Designing a minibinder against a Chryseobacterium DUF2059 protein

The starting design was a 93-residue helical minibinder that laid its second and third helices against a DUF2059 domain-containing protein from the Chryseobacterium group. All structures and binding outcomes here were predicted from models, not measured.

Target sequence: MKKIFLVSAFLVSALSFAQTKEQKVEKLMEVMGMTKNVELMFTQMMDRYAETNPTVPTIFWTKIREKINYNDLLEKMVGIYSKYYTSEDIDQLINFYKTPVGQKSMNILPQIMQESMTAGEEWGLKTAEKVIADLEKEGYFQDPPMESEE

Starting design: SDEDDERIEELKEIARAVADERAEEAREEGADEVLVEALYQAADILEDVLDALRDEILEAGRTDEEIRETIRAFLDLLYDFVSELNSYASFAL

The binder's third helix ran along a methionine-rich hydrophobic surface, placing L77, F81, L85 and Y88 against target residues including V38, M41, F42 and M45. Its terminal L93 rested near target M32 and Y81. The second helix covered target F60 and I64 and the neighbouring lysines K63 and K67.

1. The first variant changed binder A to G at position 42, I to V at position 45 and L to F at position 85. A42 had no lasting contact, I45 touched target K67, and L85 lay against target V38, M41, L73 and M77. The combination was predicted to improve binding and was carried forward. V45 met target I68, while F85 added target M34 and L74. The ring may have filled this hydrophobic site more fully, though no mutation was tested separately.

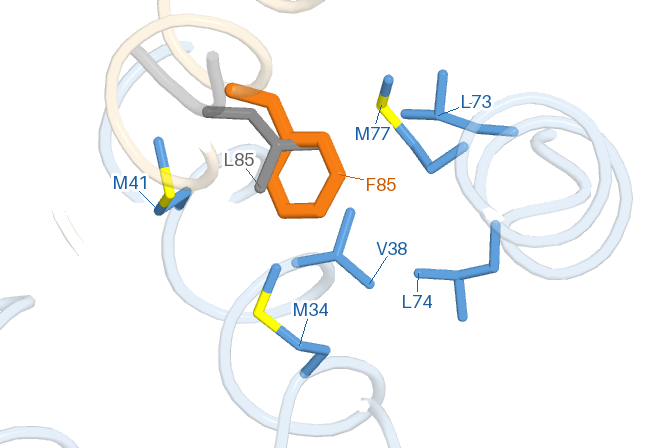
L to F at position 85, with the old side chain gray, the new one orange, and target M34, V38, M41, L73, L74 and M77 blue. Each close-up shows one of several predicted models, with close polar atoms joined by dashes; some don't hold up in repeat predictions, and the text doesn't count them.

2. In the third helix, E to F at position 84 replaced a glutamate that leaned on target M45. Predicted binding stayed about the same, and the mutation was not kept. F84 reached target M41, M45, M113 and M117. Aromatic rings generally suit methionines, but these extra contacts brought no evident benefit.

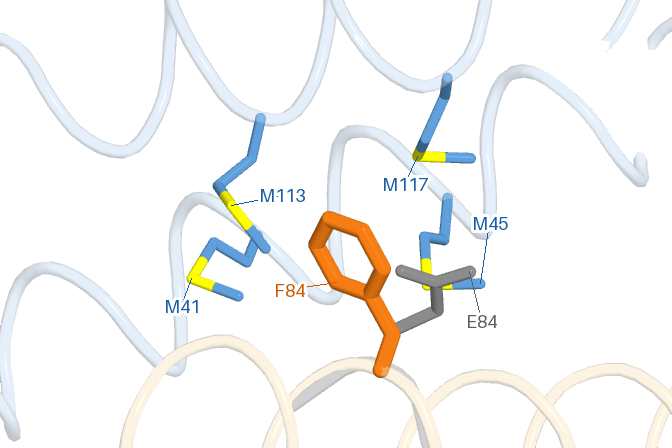
E to F at position 84, with target M41, M45, M113 and M117.

3. This variant combined V to Q at position 49, L to F at position 53 and F to M at position 74. V49 had touched target F60, K63, I64 and K67; L53, target I59 and K63; and F74, target F60, I64 and I68. The modelled interaction got weaker. Q49 retained only target K63, F53 kept the same partners, and M74 traded target I68 for W61. Poorer coverage of this hydrophobic patch was a plausible cause.

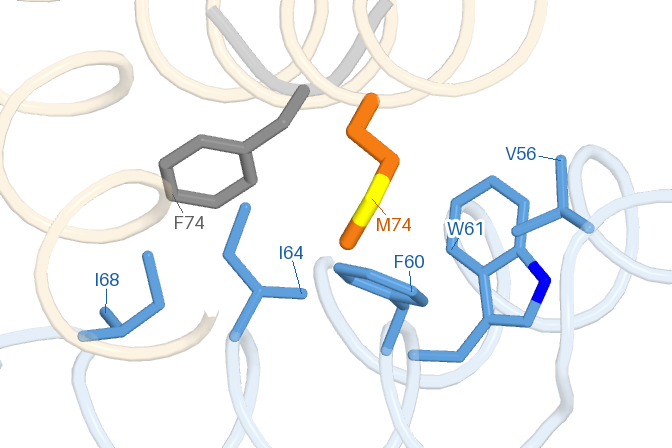
F to M at position 74, with target V56, F60, W61, I64 and I68.

4. Next came Q to M at position 41, L to F at position 53 and L to E at position 93. Q41 had grazed target K76, L53 touched target I59 and K63, and the terminal leucine nestled among target M32, Y81, L93 and Y97. The variant was inferior by the score to the best design so far. The binder shifted, with M41 meeting target L73 and K76, F53 keeping only target K63, and E93 finding no stable partner. A charge probably suited the terminal site poorly, although the other mutations may have contributed.

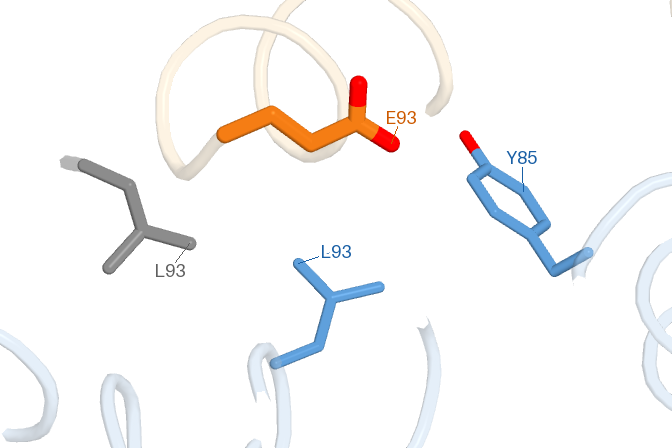
L to E at position 93, with target Y85 and L93 and the old binder overlaid on the new pose.

5. The third helix received D to M at position 80, E to I at position 84 and F to W at position 85. D80 had hydrogen-bonded to target Y49, E84 touched target M45, and F85 occupied the site around target V38 and L73. Together they were predicted to impair binding severely. M80 met target M45 in place of the hydrogen bond, I84 touched target M113, and W85 kept only target M34, V38 and M77. Binder F81 and Y88 also lost contacts, so tryptophan may have been too bulky, though its effect was not isolated.

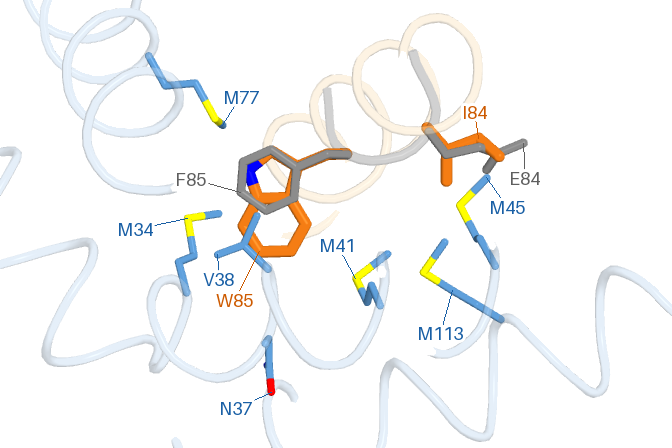
F to W at position 85 and E to I at position 84, with target M34, N37, V38, M41, M45, M77 and M113.

6. In the second helix, A to D at position 52 altered a residue resting on target K63. The mutation was predicted to be tolerated, without advantage, and alanine stayed. D52 kept that contact and formed a salt bridge with target K67. Lost packing at binder V45 and L93, or the cost of shedding water from the charges, may have offset it.

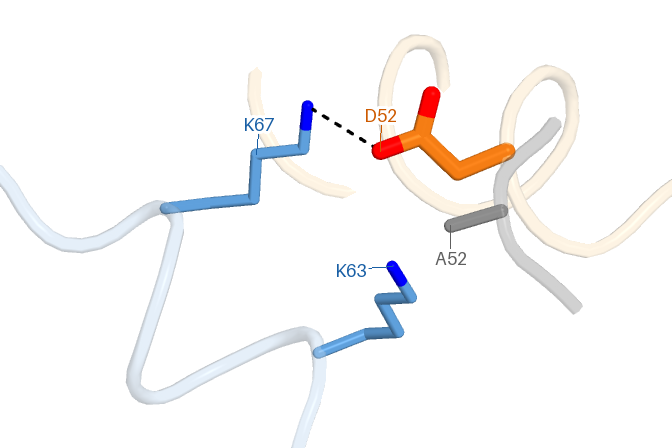
A to D at position 52, with target K63 and K67.

7. The mutation N to L at position 86 replaced a third-helix residue that only brushed target M77. The modelled interaction got stronger, making this the best design so far. L86 also made only glancing contact there, and binder F85 lost target M34, so the contacts did not explain the gain. Leucine's greater preference for helices was one possibility.

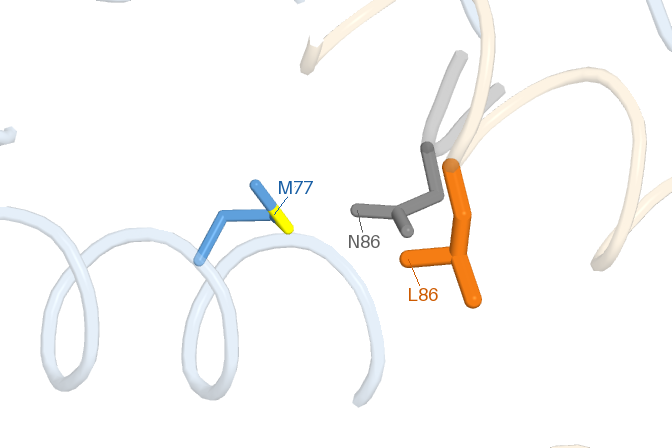
N to L at position 86, with target M77.

8. The next variant carried R to H at position 62, F to K at position 85 and L to Y at position 86. R62, in a binder loop, had hydrogen-bonded to the target T55 backbone and touched target P57. F85 lay against target V38, M41, L73 and L74, and L86 skimmed target M77. The set was predicted to be highly damaging. H62 scarcely reached target P57, K85 touched target M34 and M77 instead, and Y86 met target I80. Placing a charge in a hydrophobic site was a likely, though unproven, cause.

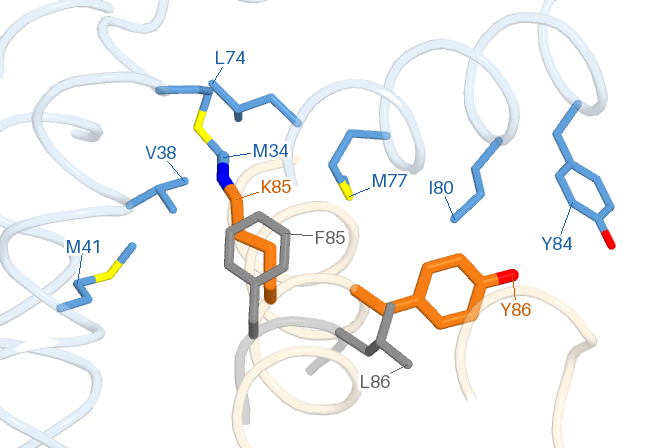
F to K at position 85 and L to Y at position 86, with target M34, V38, M41, L74, M77, I80 and Y84.

9. Another combination was Q to D at position 41, R to Y at position 62 and Y to E at position 88. Q41 had grazed target D72, and R62 held target T55 and P57. Y88 touched target M34, M41, M106 and L109 and hydrogen-bonded to target N37. The variant was about level by the score and was not adopted. In a shifted pose, E88 made only faint contacts, D41 formed a salt bridge with target K76, and Y62 lay on target P57 and F60. These gains, plus a salt bridge from binder D32 to target K83, may have compensated for losing Y88.

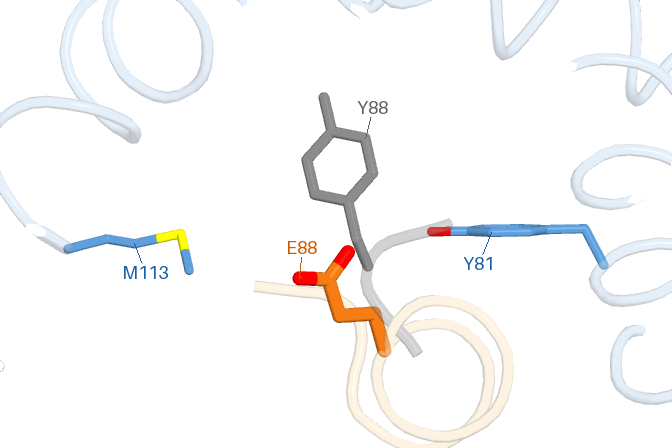
Y to E at position 88, with target Y81 and M113 and the old binder overlaid on the new pose.

10. This variant made F to A at position 74, F to L at position 81 and E to Y at position 84. F74 had covered target F60, I64 and I68; F81, target V38, M41, F42, M45, Y70 and L73; and E84, target M45. The changes were predicted to impair binding. A74 kept only target F60, and L81 only target F42 and M45, while Y84 added target M41 and M113. Shrinking both phenylalanines probably left gaps that the tyrosine could not make up for.

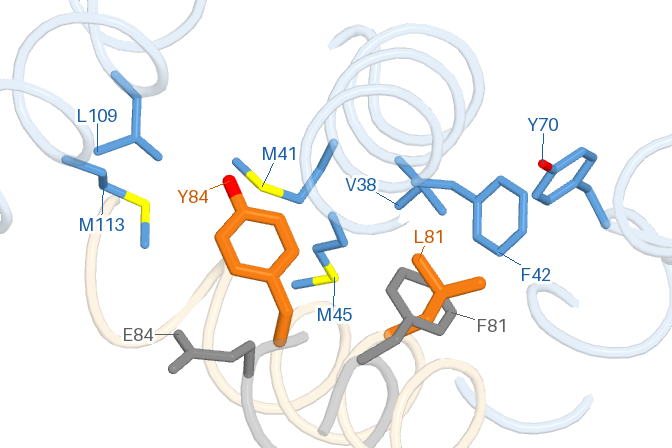
F to L at position 81 and E to Y at position 84, with target V38, M41, F42, M45, Y70, L109 and M113.

11. On its own, L to N at position 77 replaced a leucine seated among target F42, M45, M46 and Y49. A weaker modelled interaction resulted. N77 retained only target M45 and Y49. Asparagine is not much smaller than leucine, but its polar amide was probably a poor match for this oily surface.

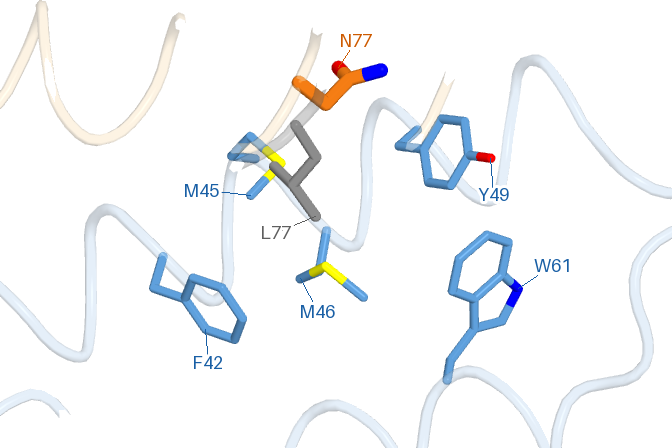
L to N at position 77, with target F42, M45, M46, Y49 and W61.

12. Then came Q to R at position 41, V to F at position 45 and D to L at position 80. Q41 had brushed target D72, V45 touched target K67 and I68, and D80 hydrogen-bonded to target Y49. By the score, this variant was inferior. R41 had no persistent partner, F45 added target I64, and L80 exchanged the hydrogen bond for contact with target M45. Binder D48 and V49 lost contacts, suggesting crowding by the ring, though the missing hydrogen bond could also have mattered.

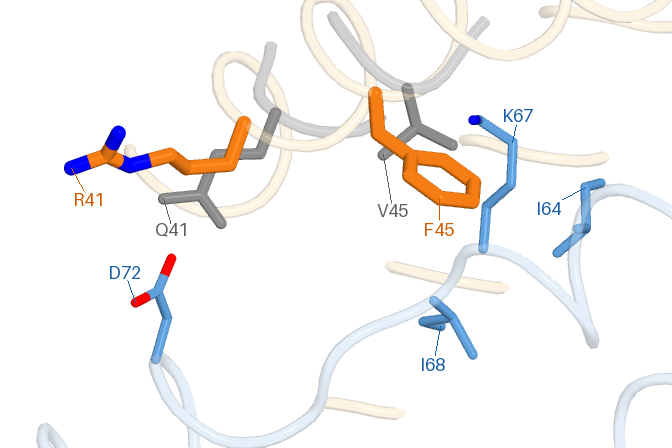
V to F at position 45 and Q to R at position 41, with target I64, K67, I68 and D72.

13. In the binder loop, R to L at position 62 replaced the arginine that bonded to the target T55 backbone and rested on target P57. This was predicted to be damaging. L62 made no lasting contact, perhaps because it was too short to reach the target's loop.

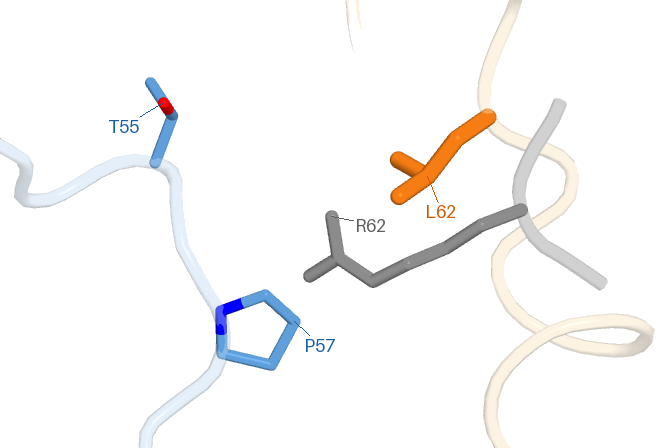
R to L at position 62, with target T55 and P57.

14. In the second helix, A to G at position 43 changed a residue with no stable target contact. The mutation was predicted to be advantageous and was carried forward. G43 had no partner either, but binder V34 gained target K76, and binder L53 and I57 replaced L46 and V49 against target F60. R62 lost its hydrogen bond to target T55. The helix may have settled differently, though the contacts offered no clear explanation.

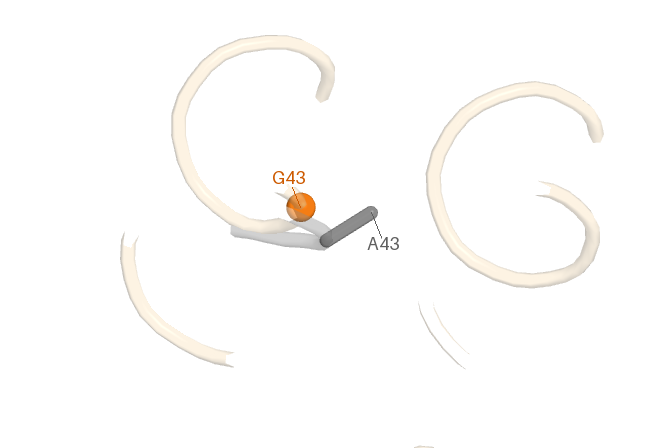
A to G at position 43, with no target residue near enough to draw.

15. The mutation R to Y at position 62 replaced an arginine that now lay against target P57 and F60. The modelled interaction was essentially unchanged, so arginine remained. Y62 kept both partners, and binder F81 gained target M45. A long aromatic side chain apparently served as well as arginine here.

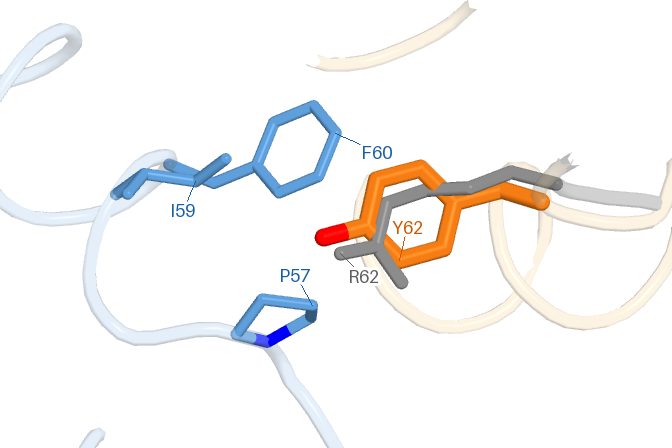
R to Y at position 62, with target P57, I59 and F60.

The overall best design was variant 14, far superior to the start by the score. It carried A to G at positions 42 and 43, I to V at position 45, L to F at position 85 and N to L at position 86.

Final design: SDEDDERIEELKEIARAVADERAEEAREEGADEVLVEALYQGGDVLEDVLDALRDEILEAGRTDEEIRETIRAFLDLLYDFVSEFLSYASFAL

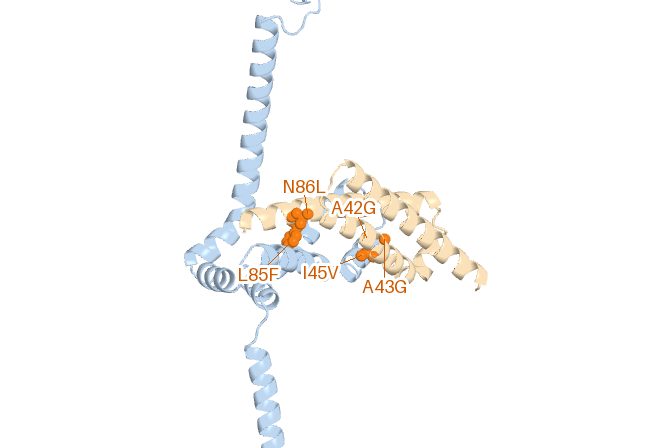
The final complex, with the target pale blue, the binder pale orange and side chains that differ from the start as orange spheres.

Against this target, the predictions favored a hydrophobic face on the binder's third helix, with leucine at 77 and phenylalanines at 74, 81 and 85, followed by leucine at 93. Of these, only position 77 was tested alone. Leucine at 86 and glycine at 43 each helped despite little or no direct contact. Binder Y88 made broad contacts but was replaceable alongside other mutations in a shifted pose.

Around that core, the predictions favored modest hydrophobic side chains at binder positions 45, 49 and 53 and an aspartate at 80 bonding to target Y49, all on evidence from combined mutations. Position 62 suited arginine or tyrosine, which both reached target P57. Extra packing at 84 or a salt bridge from 52 brought no predicted gain. The changes to avoid were asparagine at 77, leucine at 62, and combinations that shrank the rings at 74 and 81, put tryptophan at 85, or placed a charge at 85 or 93.